Substitutions at the interface between an antibody Fv and a WYL domain-containing protein

The target is a WYL domain-containing protein from the Bacteroidota/Chlorobiota group, possibly a single domain of it. The starting design is an antibody Fv, with residues numbered sequentially along each chain. Every structure and effect on binding described here is a computed prediction, and none has been measured.

Target sequence: MKSDILTKAIRNRNRIRFYYSTRQMVIDPYLISIDPDGRKTIYGKINNSDVVERFEFKKIYNIKVLDNENFAPRFLNAARFS

Starting design: VH: QVQLVQSGAEVKKPGSSVKVSCKASGYTITSDFMHWVRQAPGQGLEWIGYINPKRGKAEYNQNFKDKATITADESTNTAYMELSSLRSEDTAFYFCAREFHALNYWGQGTTVTVSS VL: DIQLTQSPSSLSASVGDRVTMSCKSSQSLDSEEHGTELVAWYQQKPGKAPKLLIYWADLLESGVPSRFSGSGSGTDFTLTISSLQPEDIATYYCHQSQGLPTFGGGTKLEIK

The heavy chain sits against the target's Pro36–Asp37 loop through Phe33, Asn52, Lys54 and Arg55, while heavy Ser31 and Asp32 engage target Arg54. In CDR-H3, heavy Phe100 rests on target Tyr43, Val52 and Arg54, and heavy His101 also meets Val52. The light chain covers the strand bearing target Tyr30 and Leu31, using His34, Thr36, Leu38, Trp56 and Leu59. Light Asp30 and Glu37 pair with arginines near the target's C-terminus, and light Tyr55 and Ser62 hydrogen-bond to target Lys45 and Asp50, respectively. Each variant is made from the running best and compared with it.

1. Heavy S31F replaces a CDR-H1 serine that forms a backbone hydrogen bond with target Arg54. Predicted binding is essentially unchanged, and the starting design remains the running best. The variant cannot be placed with confidence, so the contacts of the phenylalanine are unknown. A bond made through the backbone may leave some freedom in the choice of side chain.

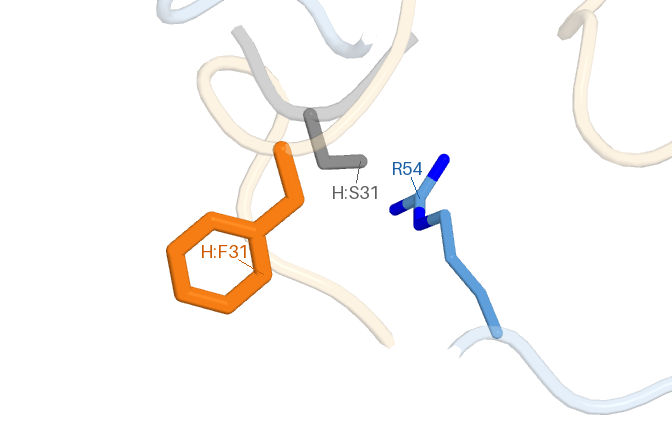
Heavy S31F beside target Arg54, with the old side chain in gray, the new one in orange and target residues in blue. Dashes in these pictures mark polar contacts in a single prediction; the text follows the consensus of the predictions, so the two can differ.

2. Light L59K puts a lysine in CDR-L2 where leucine packs against target Tyr30. Predicted affinity decreases, and the substitution is dropped. No reliable pose emerges, but the nearby target surface includes Arg13, Lys45 and Arg74, which could repel a long, positively charged side chain.

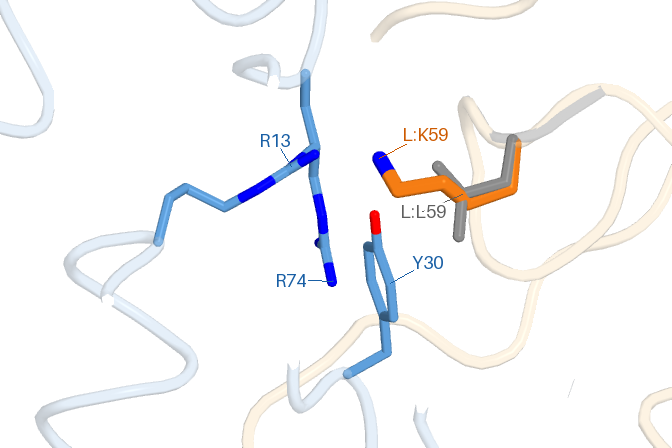
Light L59K, laid onto the earlier design's pose, with target Arg13, Tyr30 and Arg74.

3. Heavy F33G removes the CDR-H1 aromatic ring that lies against target Pro36. Computed binding goes down, so phenylalanine stays. The variant's placement is uncertain. Aromatic rings pack well on proline, and glycine presumably gives up that surface while making the backbone more flexible.

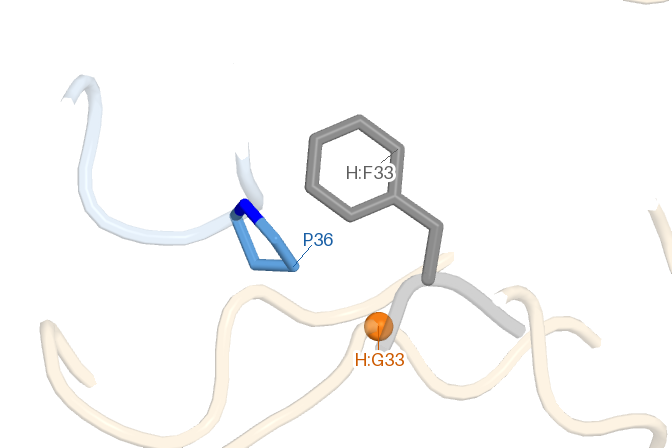
Heavy F33G with target Pro36.

4. Light L59R exchanges the leucine on target Tyr30 for arginine. This substitution is expected to reduce affinity and is not kept. Again there is no dependable pose to inspect. The agreement with lysine suggests that long cationic side chains are poorly suited to this basic patch.

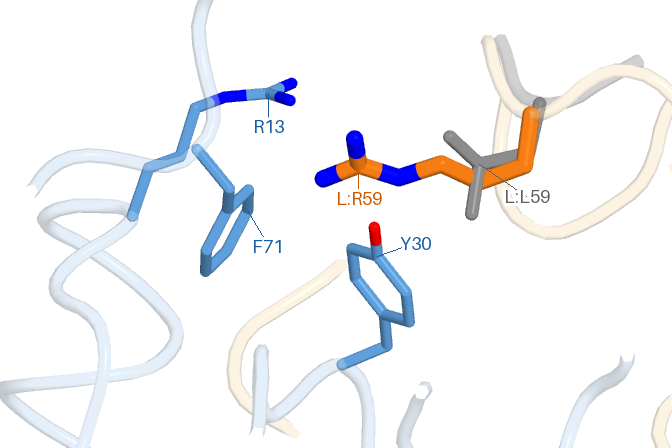
Light L59R with target Arg13, Tyr30 and Phe71.

5. Light G35P alters a CDR-L1 glycine that only grazes target Ile10, Arg11, Tyr30 and Arg74. Predicted binding is improved, and the variant becomes the running best. Proline packs against Thr7, Ile10 and Arg11 on a target helix. Light Glu32 gains a backbone hydrogen bond with target Arg11, light Thr36 bonds to the backbone of target Tyr30, and heavy Lys54 now touches target Pro36. Light His34 loses its packing on target Leu31 and its backbone bond to Ile32. The proline probably supplies nonpolar surface while holding the loop in a shape that fits the helix.

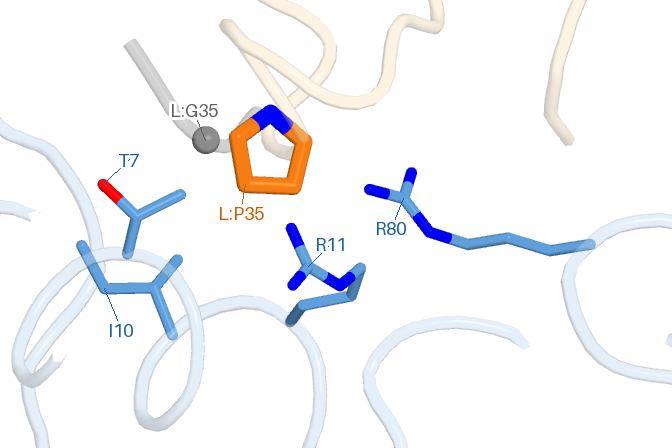
Light G35P with target Thr7, Ile10, Arg11 and Arg80.

6. Light S62G trims a CDR-L2 serine that, in the running best, only brushes target Asp50. There is no appreciable change in predicted affinity, and serine is retained. Glycine makes no persistent contact, and light Glu37 loses its salt bridge to target Arg80. Neither interaction appears to contribute much.

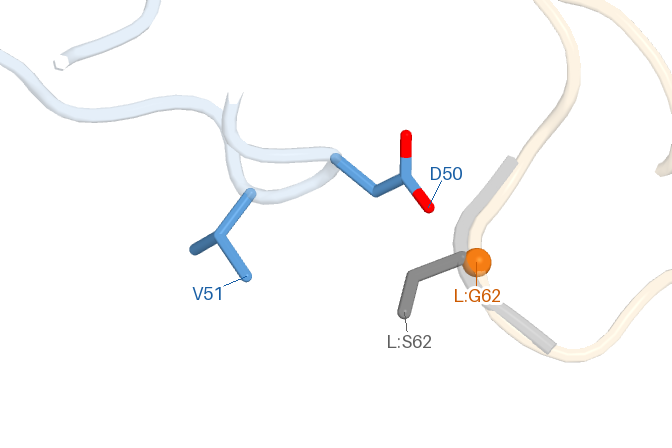
Light S62G with target Asp50 and Val51.

7. Light E37D shortens the CDR-L1 glutamate that forms salt bridges with target Arg74 and Arg80. Computed binding stays level, and the running best is unaltered. The aspartate keeps the charge but has no lasting contact with the target. These salt bridges seem dispensable, perhaps because water competes effectively for the charged groups.

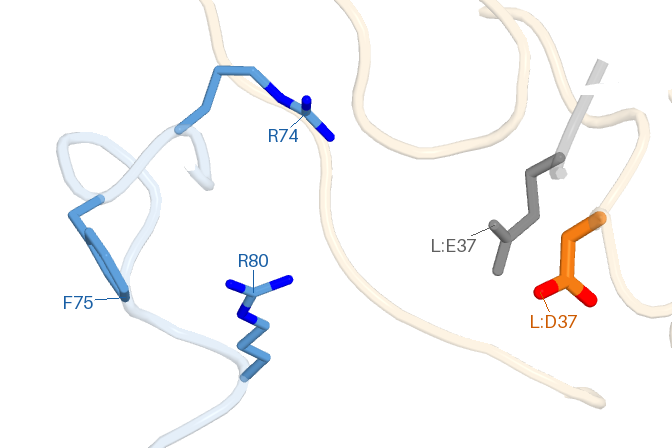
Light E37D with target Arg74, Phe75 and Arg80.

8. Heavy N52S changes a CDR-H2 asparagine that packs on target Pro36 and hydrogen-bonds to its backbone. Predicted binding is about the same, so the substitution is not carried forward. Serine reproduces both interactions, which likely explains the tolerance. Its neighbors adjust: heavy Phe33 gains packing on target Asp35 and heavy Arg55 on Asp37. Meanwhile, heavy Lys54 loses its contact with target Pro36 and a salt bridge to Asp37, and heavy Arg55 loses a bond to the Pro36 backbone.

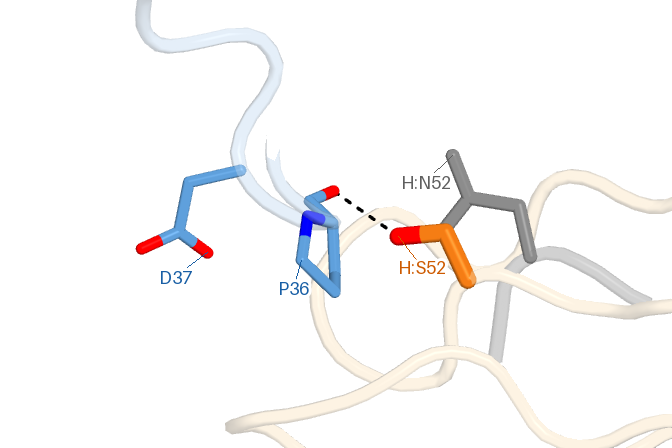
Heavy N52S with target Pro36 and Asp37.

9. Heavy D32W introduces tryptophan in place of the CDR-H1 aspartate that forms a salt bridge with target Arg54. Predicted affinity decreases sharply, and the variant is discarded. Its pose is too uncertain to assign contacts. One plausible reading is that the large, rigid indole cannot fit near target Pro36 and Arg54 without disturbing the loop.

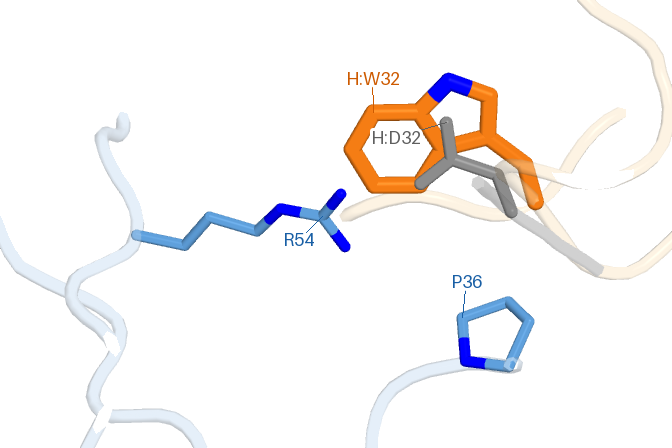
Heavy D32W with target Pro36 and Arg54.

10. Heavy H101V replaces the CDR-H3 histidine resting on target Val52. The substitution is expected to leave affinity much as it was, and histidine stays. Valine packs on the same residue, while heavy Arg55 loses its bond to the backbone of target Pro36. Simple packing appears sufficient here, with no evident need for the imidazole.

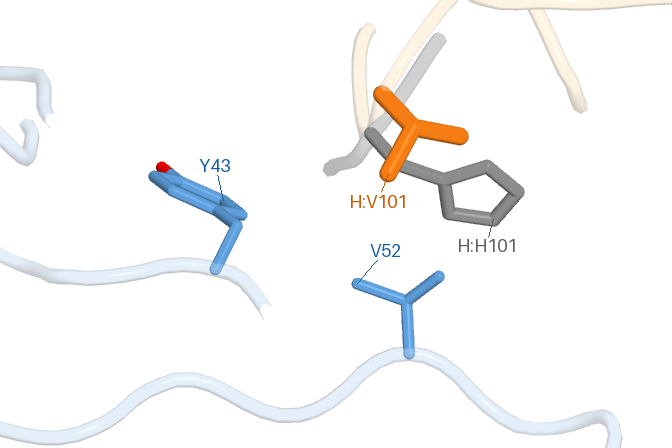
Heavy H101V with target Tyr43 and Val52.

11. Heavy T30R places arginine at a CDR-H1 position where threonine makes only glancing contact with target Pro36. Computed binding goes down, and the variant is set aside. Arginine is just as peripheral. Heavy Arg55 loses its bond to the backbone of target Pro36, and light Glu37 its salt bridge to target Arg80. Both losses also occur in variants with unchanged predicted binding, so the contacts do not explain the decline.

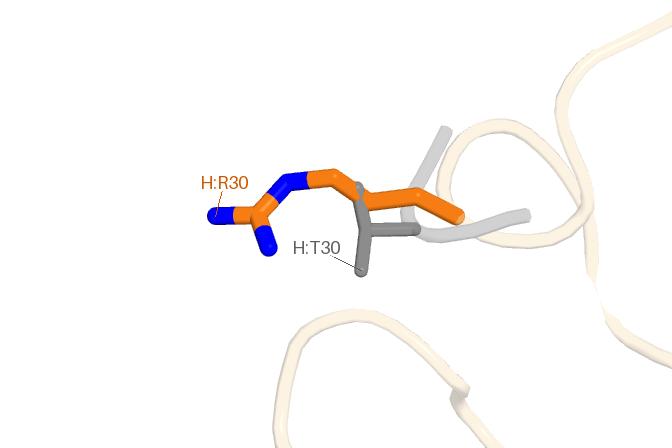
Close-up of heavy T30R, with no target residue near enough to be drawn.

12. Light S62A removes the hydroxyl from the serine at the edge of target Asp50. Predicted affinity holds steady, leaving the running best in place. Alanine packs against Asp50 without apparent benefit. Together with the glycine variant, this suggests that small residues are interchangeable here.

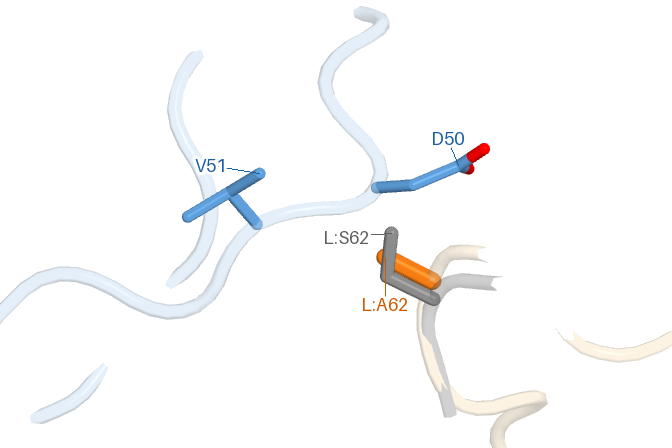
Light S62A with target Asp50 and Val51.

13. Heavy T30G strips the side chain from the threonine that skims target Pro36. Predicted binding is reduced, and threonine is kept. Glycine remains marginal to the interface. Heavy Phe100 gains contact with target Glu53, but heavy Lys54 and Arg55 lose their interactions with target Pro36. Since both a larger and a smaller residue fare worse, threonine may act indirectly, by supporting the shape of the heavy-chain loops.

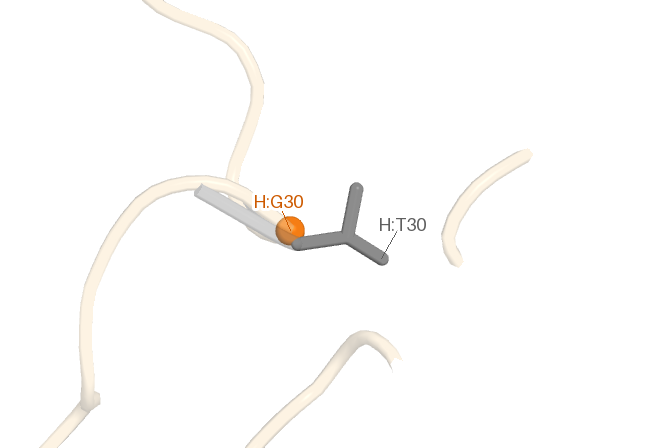
Close-up of heavy T30G, with no target residue near enough to be drawn.

14. Heavy D32M substitutes methionine for the aspartate paired with target Arg54. Predicted affinity increases, and this variant is the new running best. Methionine only lightly touches target Pro36 and Arg54. The salt bridge is gone, as is the hydrogen bond from light Tyr55 to target Lys45, so the contacts offer no direct explanation. A flexible, uncharged side chain may avoid the cost of partly burying aspartate while fitting where tryptophan does not.

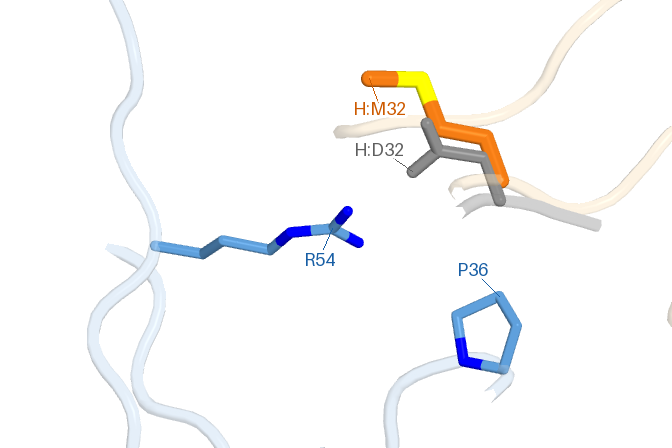
Heavy D32M with target Pro36 and Arg54.

15. Light L59N puts asparagine in place of the leucine that packs on target Tyr30. The substitution is expected to enhance affinity and joins the running best. Asparagine preserves the packing and adds hydrogen bonds to target Tyr30 and Lys45. Light Tyr55 regains its bond to Lys45 and also packs against it, although light Glu32 loses a salt bridge to target Arg11. A compact, neutral amide can plausibly satisfy these polar groups without the repulsion inferred for lysine and arginine.

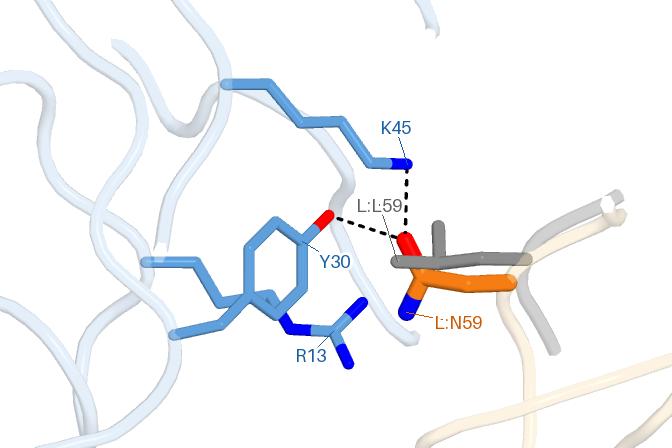
Light L59N with target Arg13, Tyr30 and Lys45.

16. Heavy E99R reverses the charge of a CDR-H3 residue that has no stable contact with the target. Computed binding goes up, and the substitution is carried forward. Arginine makes no stable contact either, and the only gain is packing of light Thr36 on target Tyr30. The cause is unclear, though an indirect effect on loop shape or on the pairing of the heavy and light chains is possible.

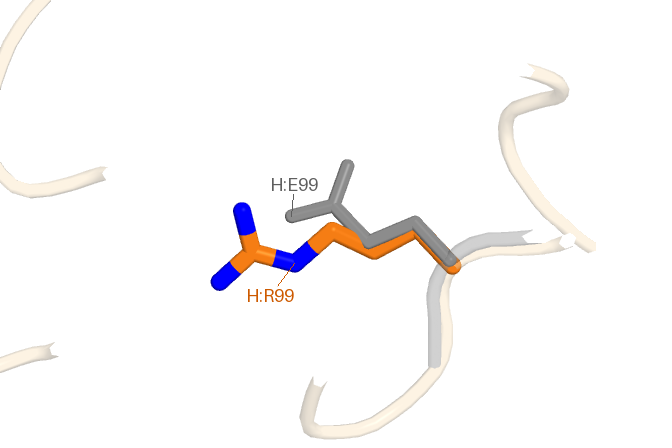
Close-up of heavy E99R, with no target residue near enough to be drawn.

The best design overall combines light G35P and L59N with heavy D32M and E99R. Its predicted binding is far better than that of the starting design, and its interface is modelled with confidence.

Final design: VH: QVQLVQSGAEVKKPGSSVKVSCKASGYTITSMFMHWVRQAPGQGLEWIGYINPKRGKAEYNQNFKDKATITADESTNTAYMELSSLRSEDTAFYFCARRFHALNYWGQGTTVTVSS VL: DIQLTQSPSSLSASVGDRVTMSCKSSQSLDSEEHPTELVAWYQQKPGKAPKLLIYWADNLESGVPSRFSGSGSGTDFTLTISSLQPEDIATYYCHQSQGLPTFGGGTKLEIK

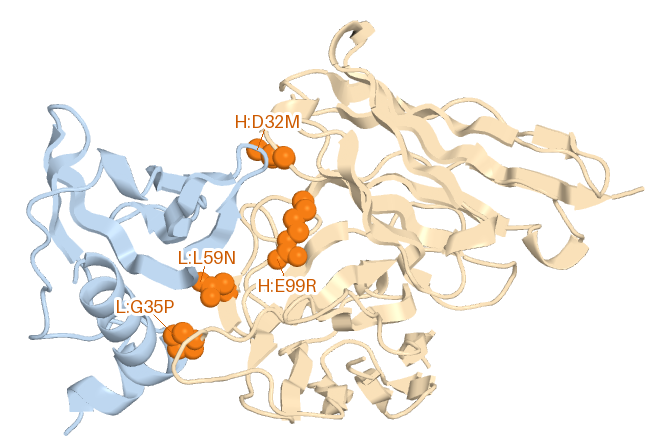
The whole final complex, with the target in pale blue, the binder in pale orange and side chains that differ from the start as orange spheres.

On the light chain, the predictions favor proline at position 35 against the helix bearing target Thr7, Ile10 and Arg11, and the neutral amide of Asn59 bonding to target Tyr30 and Lys45. Around these, light Thr36, Leu38, Tyr55 and Trp56 cover target Tyr30, Leu31, Tyr43, Lys45 and Val52, while light Asp58 pairs with target Arg13 and Arg74. Of this supporting group, none was varied, so their roles rest on the modelled contacts alone.

On the heavy chain, the predictions favor the aromatic Phe33 on target Pro36, with a small hydrogen-bonding residue, asparagine or serine, at position 52. Heavy Phe100, also never varied, stays on target Tyr43, Val52 and Arg54, and either histidine or valine serves at heavy 101. Threonine at heavy 30, methionine at heavy 32 and arginine at heavy 99 are preferred despite little direct contact.

The predictions argue against lysine or arginine at light 59, tryptophan at heavy 32, glycine at heavy 33, and arginine or glycine at heavy 30. Although the target surface is rich in arginine, the salt bridges from light Glu37 and heavy Asp32 can be given up. Close packing and well-placed neutral hydrogen bonds appear to be the better route to predicted affinity.